Interviewer: The target is a DUF2190 family protein: MAKGIFVQEGKALDYYNDGGAAIAYGDVVLMGALLGVAECDIPVGGLGAVSISGVYEMPADTGTAYAQGDALYWDASNKRVTKTSDSNTACGHAAAAKTSSAARALVRIG

The starting antibody Fv, numbered sequentially along each chain, is: VH: QVQLLQGGAGLLKPSETLSLTCAVYGGSVSGYDWSWIRQPPGKGLEWIGEISPVLMADYNPSLESRISISVDTSKNQVFLRVRFVTAADTAVYFCSGLREEPDIKTMTEIWGQGTMVTVSS VL: DIVMTQSPLSLPVTPGEPASISCRSSQSLLNSKGDNQLVWYLQKPGQAPHLLIYLASRRDSGVPGRFSGSGSGTDFTLKISRVEVEDVGVYYCMQHFALPLTFGQGTKLEIK

Here is the predicted structure of the unmutated complex.
């Protein structure tokens, strides 16, 4: 069967936390190549919703300006958004411009 | 040539709210990253916080619960409020603006002259 | 928070002699684009700070050529090749790599 059948809008996914630490509301969650934001606290061994769409205020690297629509990536080492793709998970796109000096950006994930 | 003129009350009692202004002349308040920095007498500099051109504010975690920074484009001004002041908030307060120049990858950085704020003990 | 440590804290100099100020950060200031997010300021007596050097080594417009910045990662140096009397004041390094922005303690440059 080579057809896509609509199930739901897919703005959030259920995520089982099999990691070593609790996930807090608003934390970035990496699900393979997919990035989401926790919609609730998710204890170890718990199930919780992770948003995979929407516009978020995200920590962002300093020293790099963004234009609206720029492709963005998640720097897991520094826990912030960057324009550098190397070994970083795709995060979405800049929802608005960011000056070089600013440390936060508006990001459309998805 | 953009210039900053600082204003606001300089003498406060403990628990009052500090309110400072930074008026922008010779240019627009829009398009700058605005910062507030303070310097206790005889001491070094401490970053208080900043507000971006898209009006996202970030604050020093040590002060975050008591601070607000805002921009009023109609008055061409930047504001700082610090709630519940104590003697530890006695300092000279500076506003600073930073603008990236798009054509040559340079930055313009401007500073106000500072406002001395004293909180009585 | 990134701790910025300056040395010396007091720097008496004779006019015409060189001066050197060290700044060390508790972690690397090199961003993913390869730029060092380190700034040098001078605060002359009774004035607000003003920018001297950004990105560790780039002079701001109008800053005399006797000022130079160098270093990368965690170790940075500001040099004045020939100190002049108008160079008196307190020099601060500041990191712009991560919030909160943090300053060194300051180095007071004085004429002997």

Designer: All structures and binding outcomes here are computational estimates, and none has been measured.

Interviewer: Would a variant with aspartate in place of VL Asn31, methionine in place of VL Phe97 and phenylalanine in place of VL Leu99 beat the starting design?

Designer: Probably not; it is predicted to fall short. Originally, VL Asn31 and the VL Phe97 backbone hydrogen-bond to target Thr62, while VL Phe97 and Leu99 rest against target Arg80 and Ala103, respectively. The variant cannot be placed reliably, so the cause is unclear.

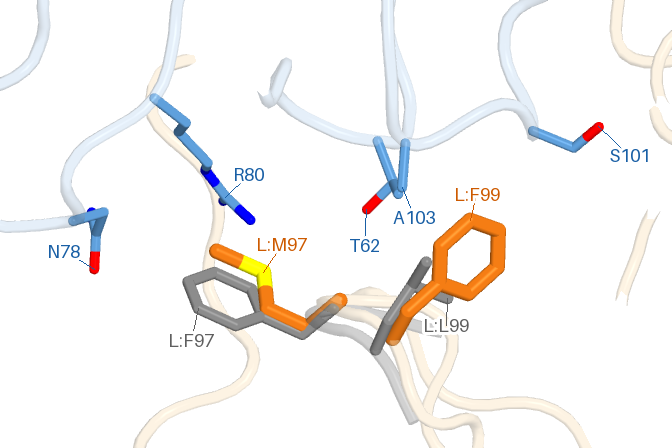
VL Met97 and Phe99 are overlaid on the earlier pose near target Thr62, Arg80 and Ala103, with old side chains gray, new ones orange and target residues blue. In every panel, a dashed line is a polar contact in that particular model; the description keeps to bonds found in a majority of the models.

Interviewer: What do serine in place of VH Asp33 and leucine in place of VL Phe97 do to binding?

Designer: They weaken predicted binding. VH Asp33 hydrogen-bonds to target Thr99 and Ser101, whereas serine only grazes Thr99. The binder shifts, and VL Leu97 gains a backbone bond to target Gly63 but loses Arg80. Either loss could matter.

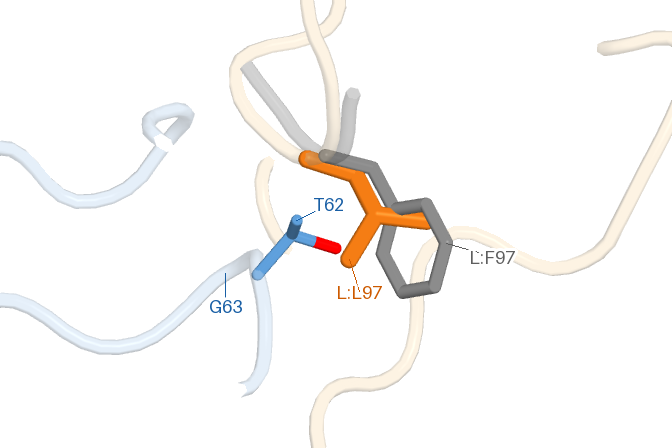
VL Leu97 appears with target Thr62 and Gly63, with the old binder overlaid on the new pose.

Interviewer: Are glycine in place of VH Asp33 and arginine in place of VH Glu50 likely to make the binder stickier?

Designer: No, it is expected to be far less sticky. No dependable pose emerges, but glycine removes a hydrogen-bonding side chain, and arginine may crowd target Ser101 to Ala103, which the glutamate only brushes.

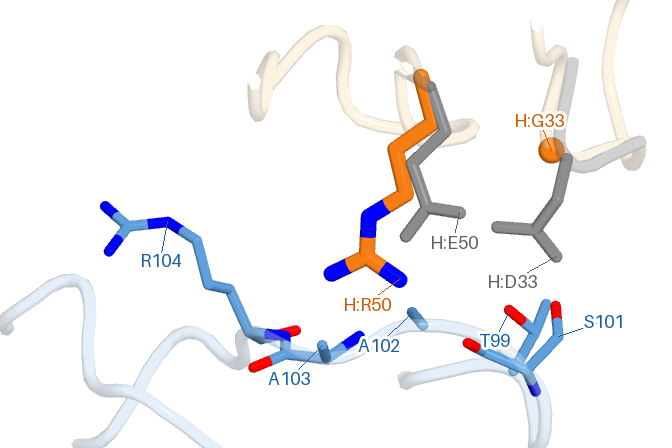
VH Arg50 and Gly33 are overlaid on the earlier pose near target Thr99 and Ser101 to Arg104.

Interviewer: Is binding lower or higher with asparagine in place of both VH Asp33 and VL His96, and alanine in place of VL Leu99?

Designer: Higher, by prediction, making this the best design so far. VH Asn33 stays against target Thr99 without the old hydrogen bonds. VL positions 96 and 99 give up target Thr62 and Ala103, and both now bond backbone to backbone with target Ser101. The binder also shifts, bringing VH Val54 against target Leu106, so no single mutation earns the credit.

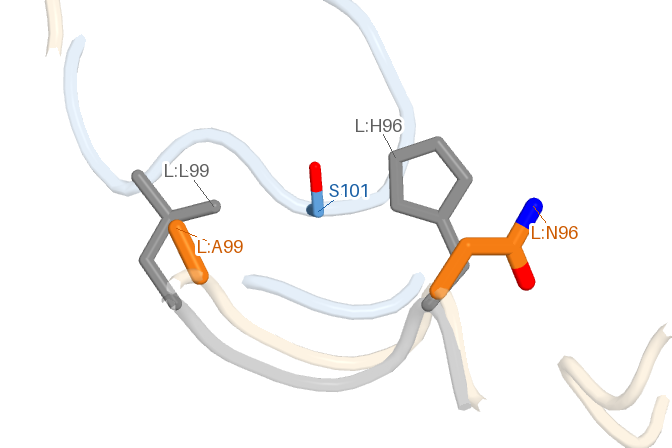
VL Asn96 and Ala99 appear with target Ser101, with the old binder overlaid on the new pose.

Interviewer: Do threonine in place of VL Gln37 and asparagine in place of VL Phe97 improve binding?

Designer: No, computed binding is much worse. VL Gln37 hydrogen-bonds to target Gly63 and Ser100, and VL Phe97 lies against that glycine. Threonine may be too short and asparagine too small and polar, though there is no trustworthy pose to confirm it.

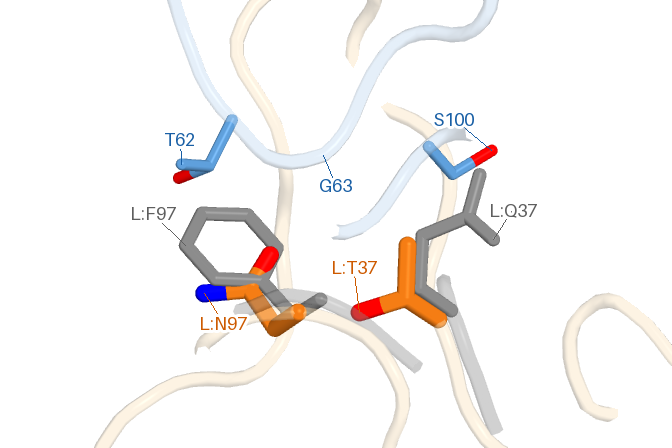
VL Asn97 and Thr37 are overlaid on the earlier pose near target Thr62, Gly63 and Ser100.

Interviewer: Would aspartate in place of VH Asn33 and leucine in place of VL Ala99 beat the best design so far?

Designer: Most likely, the predictions say, and both reversions are kept. VH position 33 touches target Thr99 either way. Leucine retains the backbone bond and adds packing against target Ser101 and Ala102, plausibly filling space that alanine leaves empty. Only VL Asn96 now differs from the start, so it accounts for the net gain to this point.

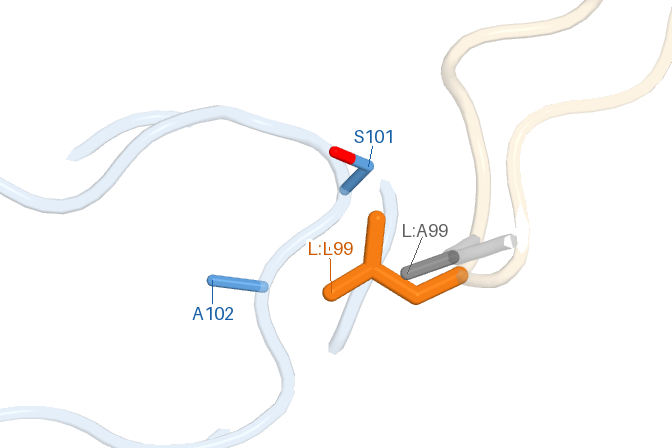
Leucine in place of VL Ala99 is shown with target Ser101 and Ala102.

Interviewer: What do lysine in place of VH Asp103 and glutamate in place of VL Lys33 do?

Designer: They strengthen modelled binding, and both carry forward. VH Asp103 sits near target Asp70, a like charge; lysine makes only slight contact but presumably relieves the repulsion. VL Lys33 skims target Thr64 and Lys83, whereas glutamate settles against the threonine and forms a salt bridge with Lys83.

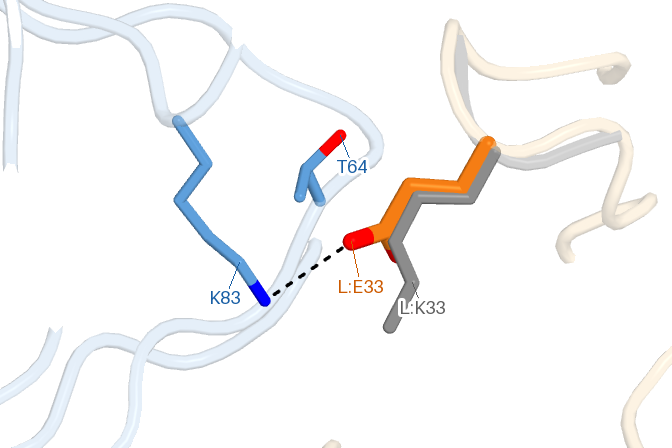
Glutamate in place of VL Lys33 is shown with target Thr64 and Lys83.

Interviewer: Are aspartate in place of VL Glu33 and histidine in place of VL Asn96 likely to make it stickier?

Designer: No, predicted binding is about the same, and neither is kept. Aspartate loses the salt bridge, and histidine trades the backbone bond with target Ser101 for contact with Ser100. A new hydrogen bond from VL Ser32 to target Thr64 may compensate.

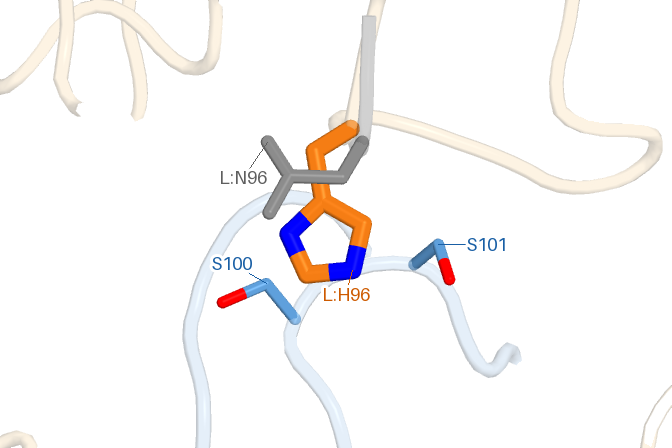
Histidine in place of VL Asn96 is shown with target Ser100 and Ser101.

Interviewer: Is binding lower or higher with asparagine in place of VH Asp33 and aspartate in place of VL Glu33?

Designer: Neither; it is computed to be essentially the same, so the design stands. VH Asn33 keeps the contact with target Thr99. The shorter VL Asp33 again loses the bridge to target Lys83 while VL Ser32 bonds to Thr64, suggesting that the bridge is replaceable.

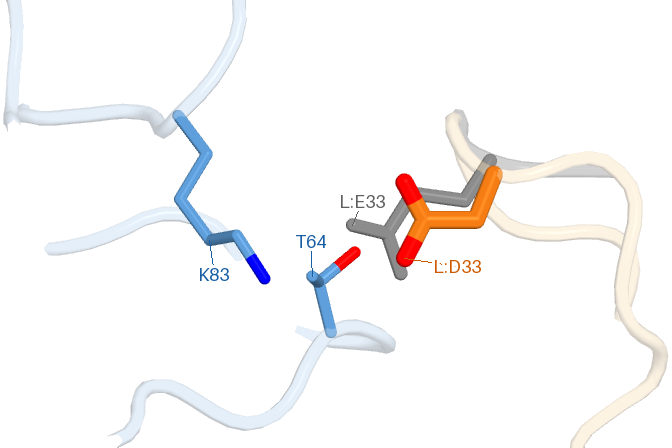
Aspartate in place of VL Glu33 is shown with target Thr64 and Lys83.

Interviewer: Does binding improve with methionine in place of VH Leu98, serine in place of VH Pro102 and phenylalanine in place of VL Ser32?

Designer: No, the prediction is roughly neutral, and none is adopted. Methionine fits closer to target Thr99. Serine gives up proline's packing against target Tyr66 and Ala67 but bonds to the Ala67 backbone, perhaps an even trade. VL Phe32, like the serine it replaces, hardly reaches the target.

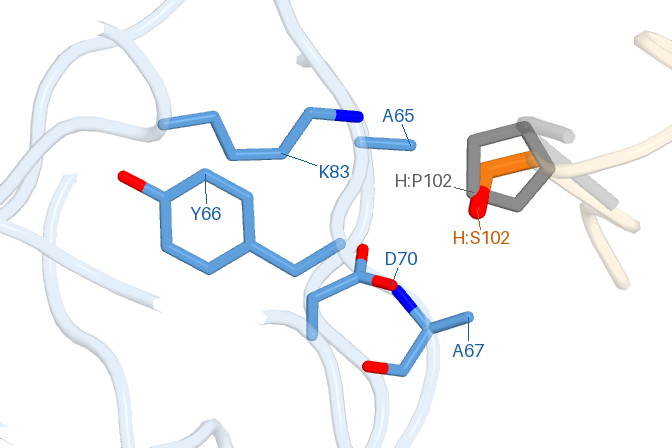
Serine in place of VH Pro102 is shown with target Ala65, Tyr66 and Ala67.

Interviewer: Would a variant with alanine in place of VH Pro53, leucine in place of VH Met56 and tyrosine in place of VL Phe97 come out ahead?

Designer: Probably not; a tie is predicted, so nothing changes. VH position 53 has no lasting contact either way. Leucine keeps methionine's contact with target Leu106 but drops Glu57 and Arg104. Tyrosine, also aromatic, reproduces phenylalanine's contacts with target Thr62 and Gly63.

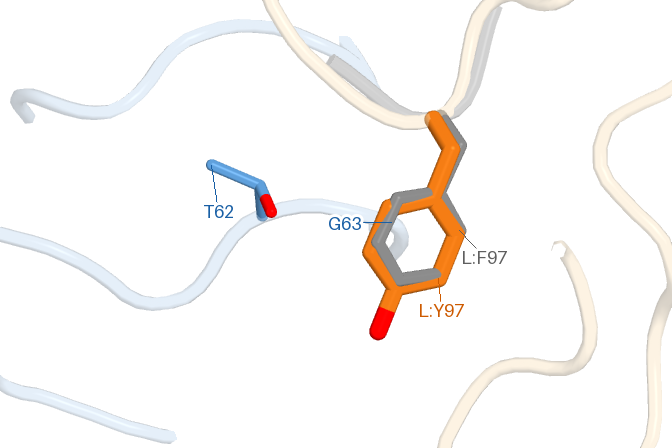
Tyrosine in place of VL Phe97 is shown with target Thr62 and Gly63.

Interviewer: What happens to binding with threonine in place of VH Ala57, alanine in place of VH Pro102 and aspartate in place of VL Ser32?

Designer: It is predicted to strengthen, and all three stay. VH Thr57 keeps the backbone bond to target Arg104, and VH Ala102 covers target Ala65 to Ala67 as proline does. VL Asp32 gains a hydrogen bond to target Thr84, despite the like charge of target Asp61 nearby, and VH Lys103 now meets target Ala67. These additions may explain the gain.

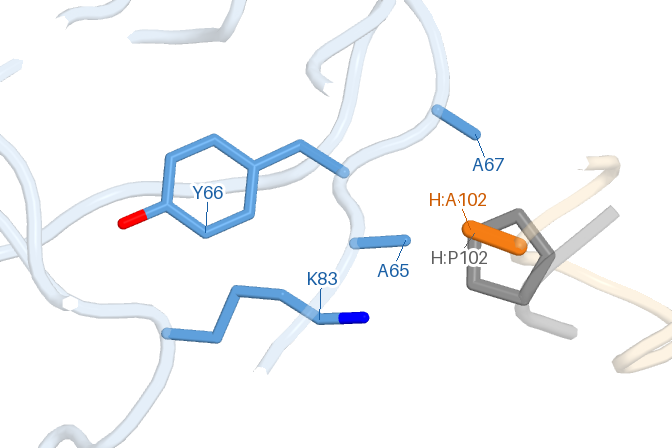
Alanine in place of VH Pro102 is shown with target Ala65, Tyr66 and Ala67.

Interviewer: Are isoleucine in place of VL Asn31 and tyrosine in place of VL Phe97 likely to make it stickier?

Designer: No, it is expected to be less sticky. Isoleucine still touches target Gly63 but cannot make asparagine's hydrogen bond to its backbone. Tyrosine keeps its backbone bonds but loses packing against target Thr62. Since tyrosine appears in an earlier neutral variant, isoleucine is the likelier cause.

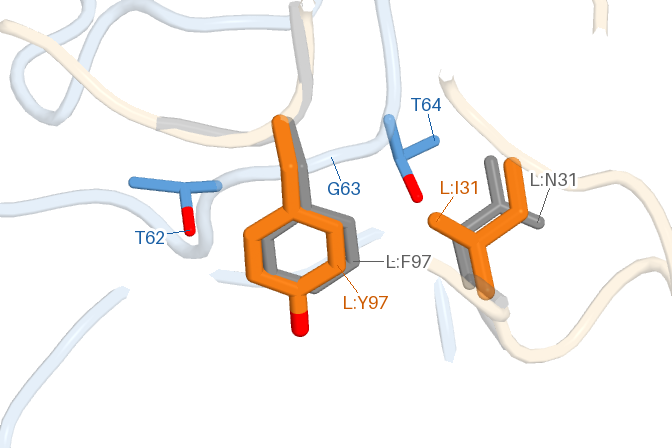
VL Tyr97 and Ile31 are shown with target Thr62, Gly63 and Thr64.

Interviewer: Is binding lower or higher with tyrosine in place of VH Met56, serine in place of VL Asn31 and glutamine in place of VL Phe97?

Designer: Far lower, as modelled. Tyrosine adds a hydrogen bond to target Glu57, but serine loses the bond to target Gly63, and glutamine lacks the ring's packing against Thr62 and Gly63. VL Leu99 also loses its backbone bond with target Ser101. The VL losses probably outweigh any gain.

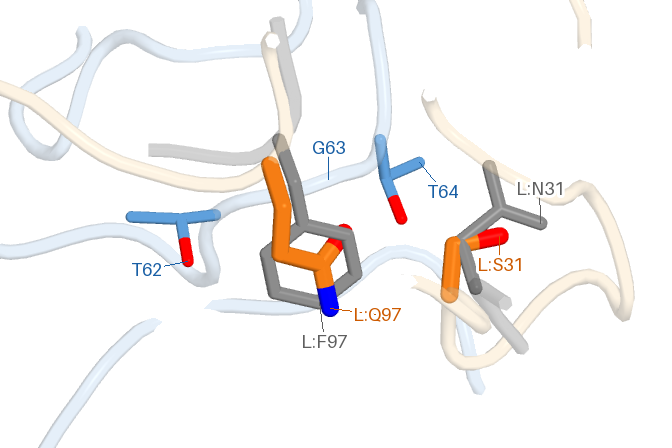
VL Gln97 and Ser31 are shown with target Thr62, Gly63 and Thr64.

Interviewer: Which design is best overall?

Designer: The one carrying VH Thr57, Ala102 and Lys103 with VL Asp32, Glu33 and Asn96. It is predicted to bind far better than the start, with a confidently modelled interface: VH: QVQLLQGGAGLLKPSETLSLTCAVYGGSVSGYDWSWIRQPPGKGLEWIGEISPVLMTDYNPSLESRISISVDTSKNQVFLRVRFVTAADTAVYFCSGLREEAKIKTMTEIWGQGTMVTVSS VL: DIVMTQSPLSLPVTPGEPASISCRSSQSLLNDEGDNQLVWYLQKPGQAPHLLIYLASRRDSGVPGRFSGSGSGTDFTLKISRVEVEDVGVYYCMQNFALPLTFGQGTKLEIK

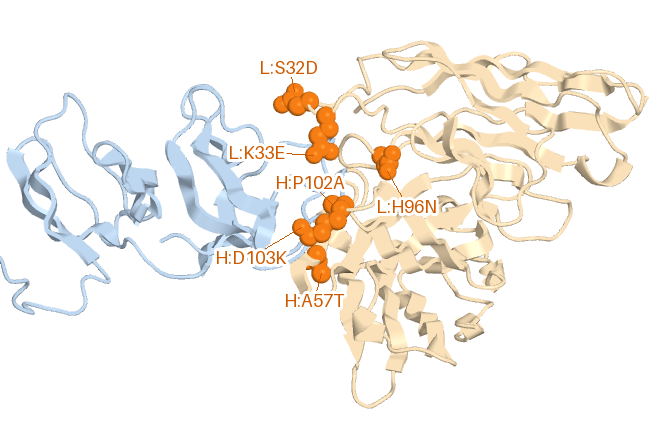
The final complex shows the target in pale blue, the binder in pale orange and side chains that differ from the start as orange spheres.

Interviewer: What does this target want from a binder?

Designer: The predictions favor hydrogen bonds and close packing at two target loops, around Thr62 and Gly63 and from Thr99 to Ser101. These suit amides at VL 31 and 37, an aromatic ring at VL 97, leucine at VL 99, glutamate at VH 100, and aspartate or asparagine at VH 33. Asparagine at VL 96 helps early on, though histidine ties in a later combination.

Around that core, they favor a hydrophobic side chain at VH 56 against target Leu106, a compact one at VH 102, and complementary charges: VH Lys103 facing target Asp70, VH Asp58 facing target Arg104, and an acid at VL 33 near target Lys83.

They disfavor losing the amides at VL 31 and 37, removing the ring at VL 97, shrinking VH 33 and placing arginine at VH 50, although each of those warnings comes from mutations made in combination.